# Refining a helical minibinder against FliH

The target was the flagellar assembly protein FliH from Desulfovibrionaceae, and the binder was a three-helix protein of 63 residues.

Target sequence: MSSSSPPGGGIPSATGRVVMGMGSAGPQETTVAEIEARRTPFPFERMEAEFWERTRAKAQDMAKEIIAQAMAEAERLRAAAREEGLAQGTAQAQTQFETHVAEMSKAFGETLAAIQGDRKTLWDGYRQDFVALVRLALEKSFGILLGDSRQEILASLLDEALDLIDSRTELAVIVHPEDMPMMEELLTRAAHSRQGLERWHVRGDAALLPGGVRLESRDGMVDNTVNSRFAEVSRIFDQLSVRPEADGEAAGDVHGA

Starting binder: SFFDEDEKPIIGKAIDRLEPIFNHLGGNNPKAKESYEELIEILEAAENGDDDFFEMLFDFLER

Backbone model:
Amino acid sequence: MSSSSPPGGGIPSATGRVVMGMGSAGPQETTVAEIEARRTPFPFERMEAEFWERTRAKAQDMAKEIIAQAMAEAERLRAAAREEGLAQGTAQAQTQFETHVAEMSKAFGETLAAIQGDRKTLWDGYRQDFVALVRLALEKSFGILLGDSRQEILASLLDEALDLIDSRTELAVIVHPEDMPMMEELLTRAAHSRQGLERWHVRGDAALLPGGVRLESRDGMVDNTVNSRFAEVSRIFDQLSVRPEADGEAAGDVHGA
Amino acid sequence: SFFDEDEKPIIGKAIDRLEPIFNHLGGNNPKAKESYEELIEILEAAENGDDDFFEMLFDFLER
Repeated sequence: MSSSSPPGGGIPSATGRVVMGMGSAGPQETTVAEIEARRTPFPFERMEAEFWERTRAKAQDMAKEIIAQAMAEAERLRAAAREEGLAQGTAQAQTQFETHVAEMSKAFGETLAAIQGDRKTLWDGYRQDFVALVRLALEKSFGILLGDSRQEILASLLDEALDLIDSRTELAVIVHPEDMPMMEELLTRAAHSRQGLERWHVRGDAALLPGGVRLESRDGMVDNTVNSRFAEVSRIFDQLSVRPEADGEAAGDVHGA
Repeated sequence: SFFDEDEKPIIGKAIDRLEPIFNHLGGNNPKAKESYEELIEILEAAENGDDDFFEMLFDFLER
């Protein structure tokens, strides 16, 4: 017997309730009610009135304490319910995501099993998904870095690239459009300290990731872009997706090093 | 395991190539370093045949 389906659409309710203290409504209640109904002013009644006033004051103090304890207990129950509700909501969200991930993993494995003689093309697609996810994760990690240190990174990559290229001819400096103003400032500073850096222009290319730079001159090109560094890692992972060819000569990308 | 014994060294090669790139661009940022180290743990799980690496990768990306 499995009861994995709770009633749908219901608002979660705290089933814990403050249980009221009971009045003694039993066989002895009649005695107290009869005494209160007799309000004749005798000498005994004046003494009785003083007794009842003291008793009432004590009862009020006890009621205040009981109410205070009930309010404190209610607040503890509310805090516990809030904490449990948040924990339950977080656990449900984690469980739902873990379930979706497990379902995807199972579907992935069943697809592979059903196509087991079939094949490299489908298998390569799953490997491509892995590579795409890793690339996204790398970009996420670098996004944190670029948010804090973009100018220092651009300056470092520019200096590295300038060391590798002949800047005597006119130099095209290609960056993401958002980085163009910063790169203009960096190049103006570099021109004050570097011989031969006299003619340059900055050009935007929206296909580049922010934080990288590419230099082009008449005699050469230096690619110091984030795109090319991720592409190097991606090419290594691409060996998983088709068939690992141990022939490195076809990948003669000079600027990927 | 998801990767064959011939394929696991390719993952290891990619891990080795990542370290100099990260150290050159981002090795001093504590948040970036923490994120990178977590990603490397996921890739190492994949290299070692741990079946949970996709779940770890999705969890990393969701945060």

All structures and reported effects on binding came from computation, not experiment. Residues numbered up to 63 belong to the binder, and higher numbers belong to the target.

The starting design lay against a largely hydrophobic, helical surface. Phe2 and Phe3, in its opening loop, reached Trp123, Tyr126, Phe130 and Leu240. Helix 1 ran past Ile236, Val233 and Phe142, with salt bridges from Glu7 to Arg127 and from Arg17 to Glu232. Helices 2 and 3 covered the stretch from Phe130 to Leu145.

Each variant was compared with the working design, the best so far, and its substitutions were carried forward only where stated.

## Variant 1

Arg17His/Leu43Val/Glu62Gln/Arg63Thr was computed to bind much more weakly, and the variant could not be placed reliably on the target. In helix 1, Arg17 had lain against Ile236 and paired with Glu232, a bridge that shorter, mostly neutral histidine would struggle to keep. Valine shortened the helix 2 side chain touching Val134 and Phe237. Residues 62 and 63 had only grazed Lys140, making the first two changes the likelier causes.

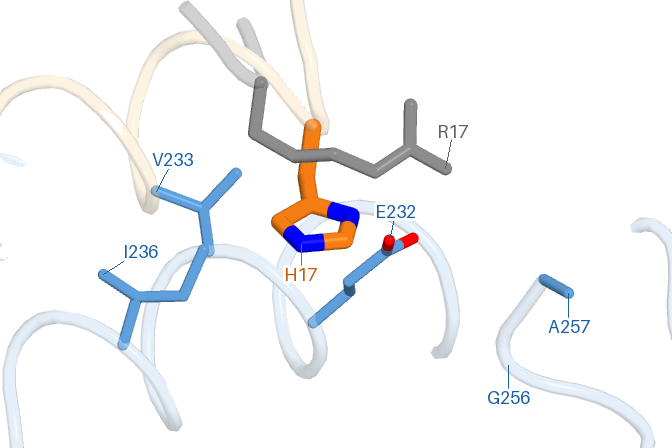
Arg17His overlaid on the earlier pose near target Glu232, Val233 and Ile236, with the old side chain gray, the new one orange and target residues blue. Here and below, any dashes link polar atoms that lie close in one sampled model; the text follows the consensus of the predictions, so the two can differ.

## Variant 2

With Leu18Ile/His24Arg/Leu43Tyr/Phe54Val installed, the binder was predicted to be far inferior, and its pose was uncertain. Leu18 had contacted Leu138 and Val233, Leu43 had met Val134 and Phe237, and Phe54 had covered Phe130 and Leu133. Reshaping these hydrophobic contacts on all three helices may have spoiled the fit. His24 had also hydrogen-bonded to Glu160, so no single cause could be identified.

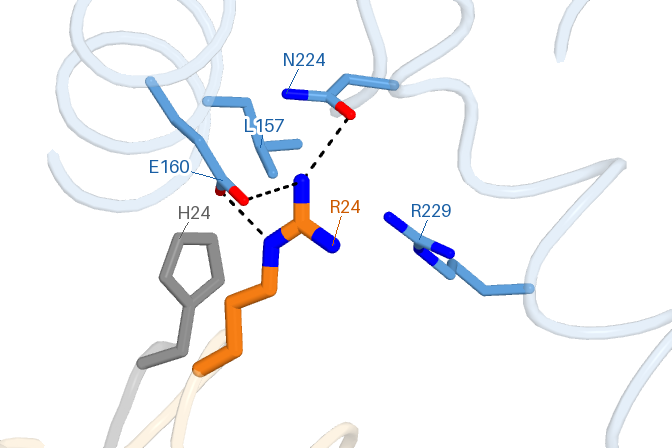
His24Arg beside target Leu157, Glu160 and Arg229.

## Variant 3

In the Ala14Ser variant, the modelled interaction was greatly weakened, leaving no dependable pose. Ala14, in helix 1, had nestled against Ile236 and Phe237. Serine adds only a hydroxyl, but burying that group without a hydrogen-bond partner is costly, and serine also favors helices less than alanine does. Either effect could explain the result.

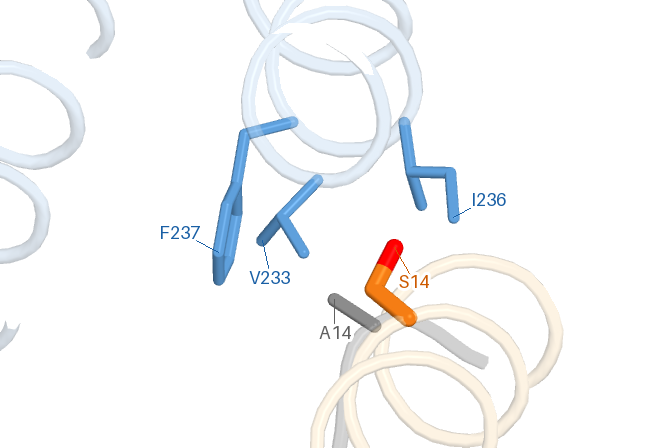
Ala14Ser overlaid on the earlier pose near target Val233, Ile236 and Phe237.

## Variant 4

When Phe2Leu/Arg17Leu/Tyr36Arg was introduced, predicted binding weakened and the binder's placement became unclear. Leucine removed the ring that had rested on Trp123 and Tyr126, and at position 17 it could not pair with Glu232. Tyr36, in helix 2, had only brushed Ser141, but arginine brought a charge close to the hydrophobic surface. Any of these might have contributed.

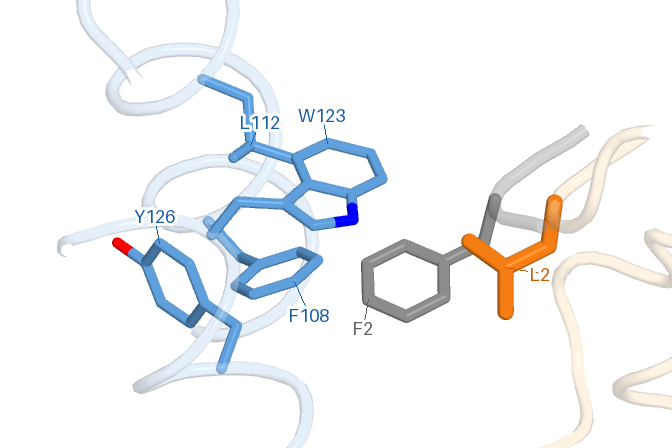
Phe2Leu overlaid on the earlier pose near target Trp123 and Tyr126.

## Variant 5

Computation gave weaker binding for Ala32Gly/Leu57Ala/Phe60Trp, with no trustworthy pose. Ala32 had touched Leu145, and glycine both removes that methyl group and tends to loosen a helix. In helix 3, alanine shortened the side chain facing Phe130 and Leu133, while tryptophan enlarged the one against Ala137. Their separate effects remained unknown.

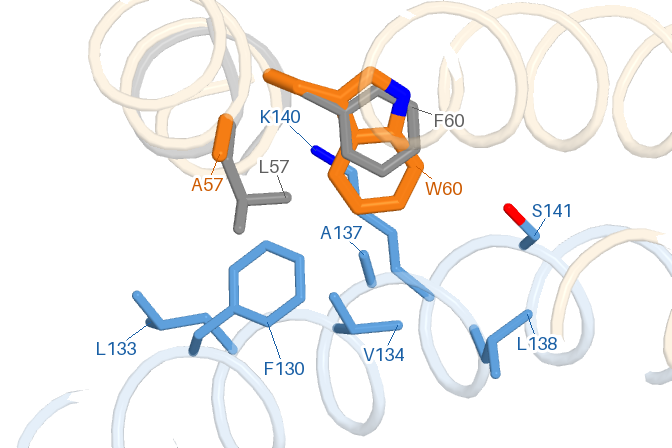
Phe60Trp and Leu57Ala overlaid on the earlier pose near target Phe130, Leu133, Ala137 and Lys140.

## Variant 6

Carrying Ile21Thr, the binder was expected to be roughly equivalent, and the working design stayed as it was. Ile21, in helix 1, had made only glancing contact with Arg229 and Val233. In a shifted pose, threonine settled against Arg229 and Leu25 reached Leu145. This lightly engaged position apparently had room for a small polar group.

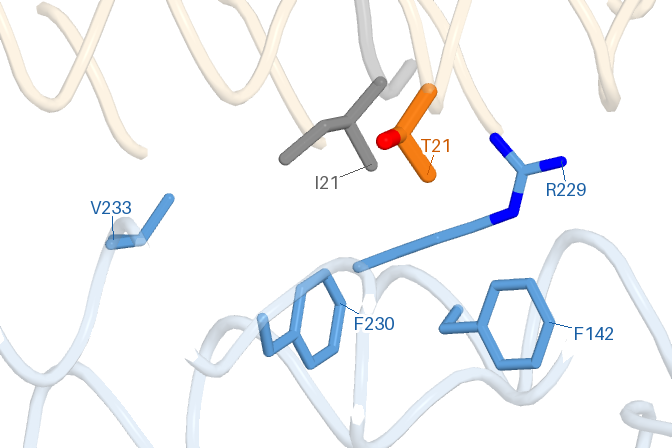
Ile21Thr near target Arg229, Phe230 and Val233.

## Variant 7

In the Arg17Tyr/Phe54Val/Phe60Gln variant, the predicted interaction was much weaker, and no convincing complex emerged. Tyrosine could not supply the charge that had paired with Glu232. Helix 3 also gave up the rings that had covered Phe130, Leu133 and Ala137. Lost charge pairing and thinner hydrophobic packing were both plausible causes.

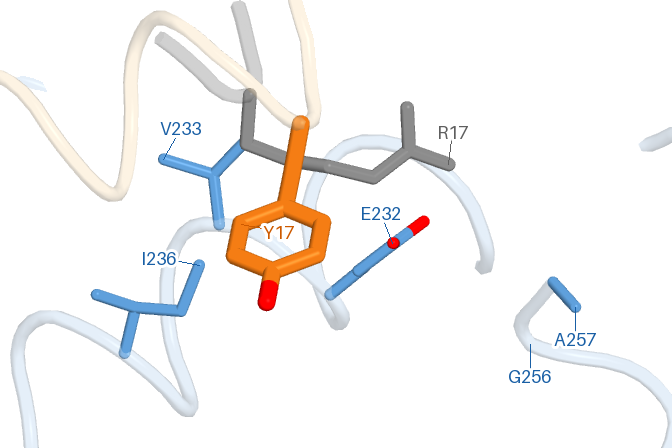
Arg17Tyr overlaid on the earlier pose near target Glu232, Val233 and Ile236.

## Variant 8

Introducing Phe3Thr/Leu61Ile/Glu62Asp sharply weakened computed binding and left the pose unresolved. Phe3 had spanned Phe130 and Leu240, a reach that small, polar threonine lacks. Leu61 had fitted against Leu133, Leu136 and Ala137 while its backbone hydrogen-bonded to Lys140, and isoleucine's branch near the backbone may have disturbed that arrangement. Glu62 had been peripheral.

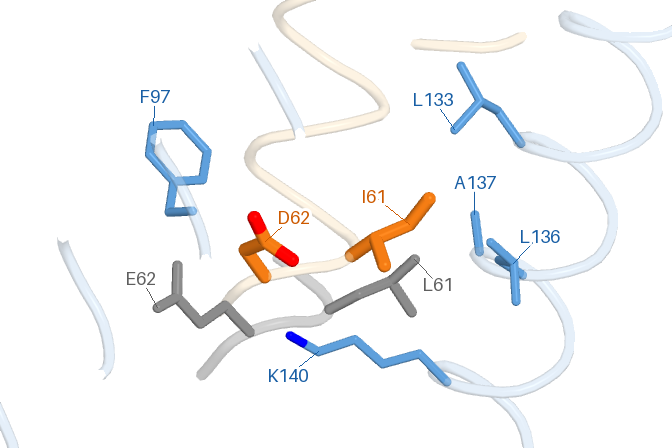
Leu61Ile and Glu62Asp near target Leu133, Leu136, Ala137 and Lys140.

## Variant 9

Tyr36Phe was computed to bind more tightly. Tyrosine had scarcely met Ser141, whereas phenylalanine packed against both Ser141 and Leu145. Removing the hydroxyl probably let the ring settle onto this nonpolar patch without burying a polar group. The variant became the working design.

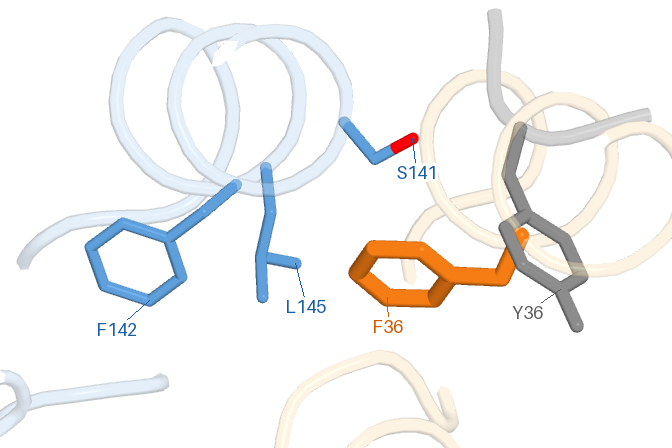
Tyr36Phe beside target Ser141, Phe142 and Leu145.

## Variant 10

With Lys13Asp/Leu57Tyr/Leu61Gln installed, the binder was predicted to be much poorer, with no reliable placement. Lys13, in helix 1, had lain against Ile236, and aspartate offered a shorter chain of opposite charge. The two leucines had covered Phe130, Leu133, Leu136 and Ala137, a nonpolar strip where a bulky phenol and a polar amide may have fitted badly.

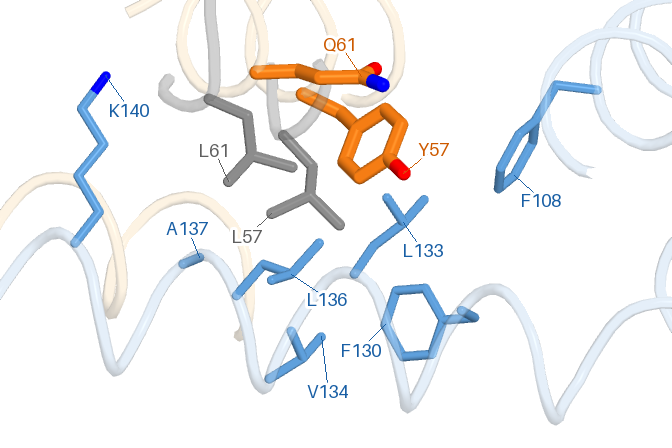
Leu57Tyr and Leu61Gln overlaid on the earlier pose near target Phe130, Leu133, Leu136 and Ala137.

## Variant 11

In the Lys13Gln/His24Glu/Asn29Ser variant, the modelled interaction was strengthened. Gln13 kept the contact with Ile236. Glu24 traded histidine's hydrogen bonds to Ser156 and Glu160 for a salt bridge with Arg229, despite sitting near the like-charged Glu160. In the loop after helix 1, Asn29 had touched Leu145 and bonded to Ser149, while serine bonded to Asp148 instead. Ala32 also reached Ile144.

The new polar pairings may have outweighed the repulsion, though none was tested alone. All three substitutions were carried forward.

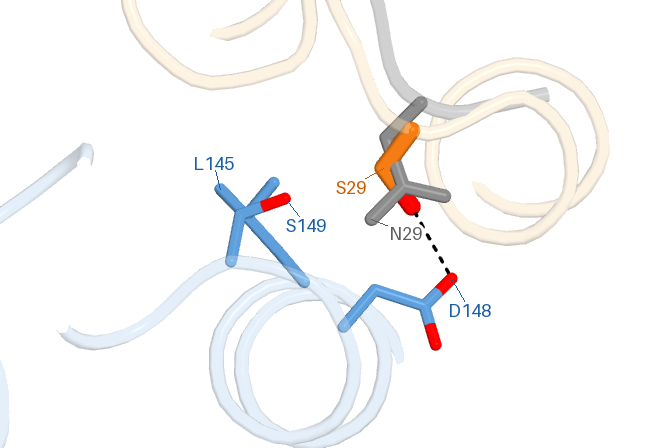
Asn29Ser near target Leu145, Asp148 and Ser149, with the old binder overlaid on the new pose.

## Variant 12

When Ile10Leu was introduced, predicted binding improved. Leucine kept this helix 1 position against Gln239 and Leu240 but left Ile236. Ile11 gained contact with Leu240, while Ala14 and Leu43 lost Phe237. These exchanges did not clearly explain the gain, although leucine's greater preference for helices may have helped. Leu10 joined the working design.

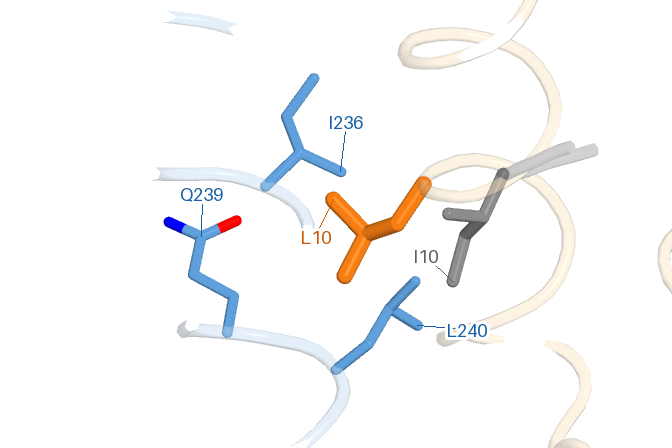
Ile10Leu beside target Ile236, Gln239 and Leu240.

## Variant 13

Computation indicated far weaker binding for Ile21Val/Ala46Arg/Phe53Asn/Phe60Tyr. Ala46 and Phe53 had both packed on Phe130, and neither polar replacement held a stable target contact. The pose shifted, with Val21 moving from Phe230 to Arg229, Glu232 and Val233, and Phe3 and Ile11 leaving Leu240. Tyr60 exchanged packing on Ala137 for packing and a hydrogen bond at Ser141, and Arg17 bonded to Gln239. The new bonds apparently could not offset the lost hydrophobic cover.

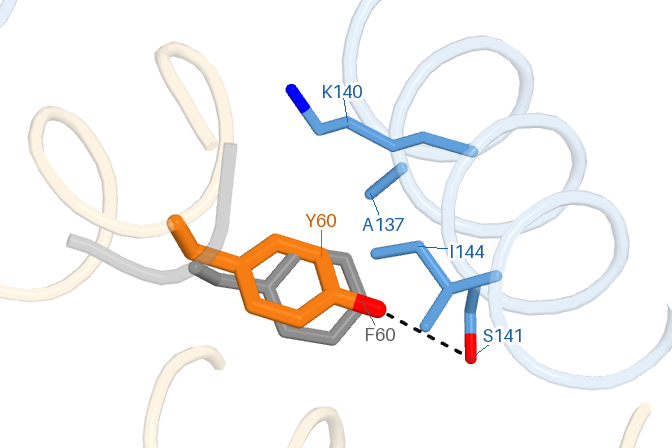
Phe60Tyr near target Ala137, Lys140 and Ser141, with the old binder overlaid on the new pose.

## Variant 14

With Glu7Asp/Leu39Met/Leu43Met in place, the binder was expected to be inferior. Asp7 kept the salt bridge to Arg127 but no longer packed against it. In helix 2, Met39 retained Ala137 and Leu138, while Met43 swapped Val134 for Phe237. The pose shifted, adding some contacts elsewhere but separating Phe36 from Leu145. These chemically conservative changes may have altered side-chain reach enough to unsettle the fit.

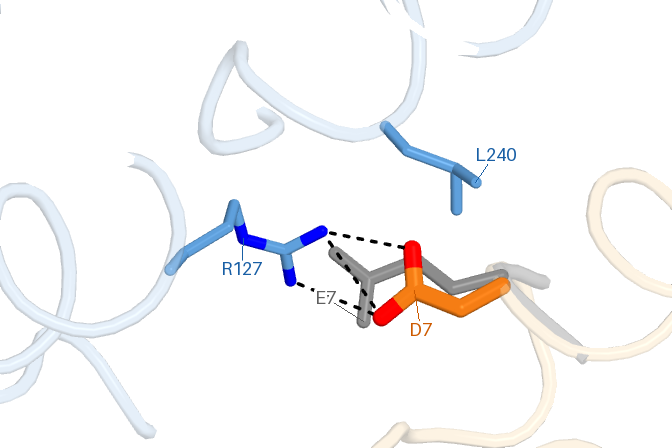
Glu7Asp near target Arg127 and Leu240, with the old binder overlaid on the new pose.

## Variant 15

In the Leu25Phe/Lys31Arg/Phe54Met/Leu57Ala variant, the computed interaction was stronger. Late in helix 1, Phe25 kept leucine's contacts with Phe142 and Leu145 and extended to Ile153, Leu157 and Arg229, suggesting space for a larger hydrophobe. Lys31 had only skimmed Ile144 and Asp148, whereas arginine packed on the former and formed a salt bridge with the latter.

Met54 added Tyr126 and Asp129 to its contacts with Phe130 and Leu133. Ala57 kept Leu133 but released Phe130, which Ile42 now touched. All four substitutions were retained, including Leu57Ala, which had fared differently with its partners in variant 5.

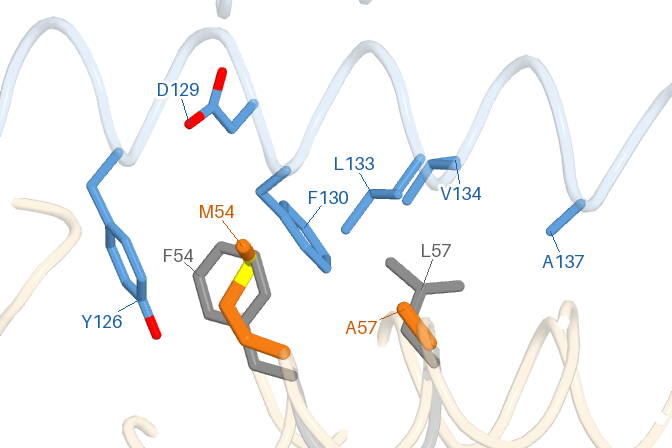
Phe54Met and Leu57Ala near target Tyr126, Asp129, Phe130 and Leu133.

## Variant 16

Adding Phe25Tyr/Arg31Tyr/Ala32Arg/Phe53Leu greatly weakened predicted binding. Tyr25 hydrogen-bonded to Arg229 but lost Leu145 and Leu157. Tyr31 stayed on Ile144 without the bridge to Asp148, Arg32 lost Ile144, and Leu53 lost Tyr126. The backbone bond from Asn28 to Ser149 also disappeared. One new hydrogen bond seemed a poor return for these losses.

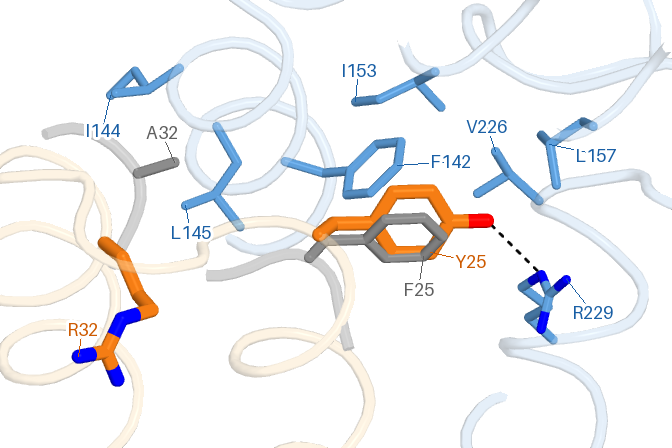
Phe25Tyr and Ala32Arg near target Phe142, Ile144, Leu145, Leu157 and Arg229.

## Variant 17

Phe2Asn/Phe22Met/Glu24Ser was computed to bind more weakly. Asn2 only grazed Trp123, where phenylalanine had packed on both Trp123 and Tyr126. In helix 1, Met22 lost Leu138, and Ser24 gave up the Arg229 salt bridge. Relief from the nearby charge of Glu160 apparently did not compensate. Leu18 and Phe25 lost hydrophobic contacts as well.

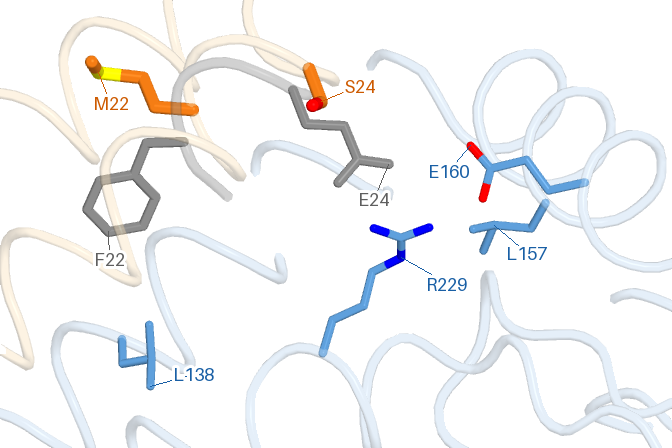
Glu24Ser and Phe22Met near target Leu138, Glu160 and Arg229.

## Variant 18

With Met54Phe installed, the binder was predicted to be inferior. The restored ring touched the same residues as methionine: Tyr126, Asp129, Phe130 and Leu133. The losses lay elsewhere, in the packing of Glu7 on Arg127 and Phe25 on Phe142, and in the Asn28 bond to Ser149. Flexible methionine perhaps let the whole binder seat better, and this reversion supported it in the context of the working design.

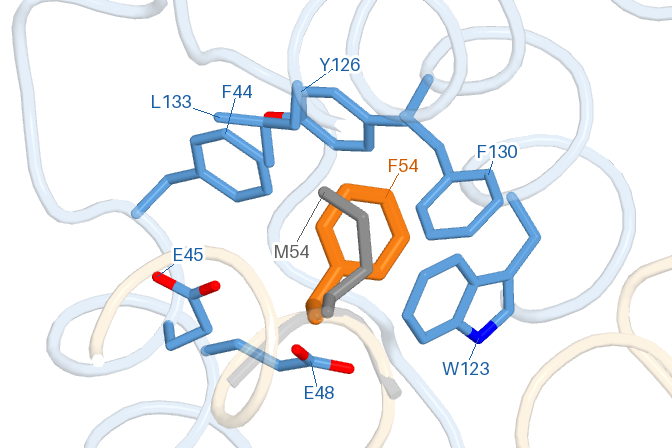
Met54Phe near target Tyr126, Phe130 and Leu133, with the old binder overlaid on the new pose.

## The resulting design

Variant 15 was the best overall, with a confidently modelled interface and much stronger predicted binding than the start. It carried Ile10Leu/Lys13Gln/His24Glu/Leu25Phe/Asn29Ser/Lys31Arg/Tyr36Phe/Phe54Met/Leu57Ala.

Final binder: SFFDEDEKPLIGQAIDRLEPIFNEFGGNSPRAKESFEELIEILEAAENGDDDFMEMAFDFLER

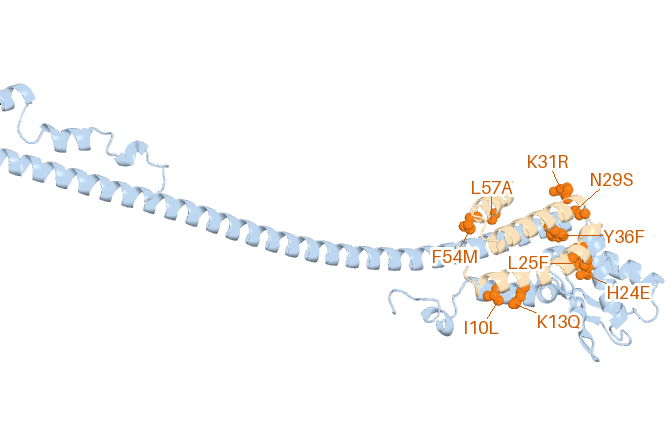
The final complex, with the target pale blue, the binder pale orange and side chains that differ from the start as orange spheres.

## What the predictions favored against FliH

The predictions favored broad hydrophobic cover. Phe2, Phe3, Ala46, Phe53 and Met54 covered the aromatic patch of Trp123, Tyr126 and Phe130. Leu18, Phe22, Leu39, Leu43, Phe60 and Leu61 followed the strip from Leu133 to Leu138. Phe25, Ala32 and Phe36 gathered around Leu145, and Leu10 met Leu240. Single substitutions gave the clearest support, favoring leucine at 10, hydroxyl-free phenylalanine at 36 and flexible methionine at 54.

Around this core, the favored design used long side chains of complementary charge: Glu7 for Arg127 and Arg243, Arg17 for Glu232, Glu24 for Arg229 and Arg31 for Asp148. Small, polar Ser29 also bonded to Asp148.

The clearest thing to avoid was serine in place of Ala14, at least in the starting design, whereas position 21 tolerated threonine there. Variants that removed Arg17, or put polar residues at 2, 3, 46, 53 or 61, also fared worse, though always alongside other changes. Overall, the predictions favored keeping nonpolar surfaces closely covered over trading that cover for new hydrogen bonds.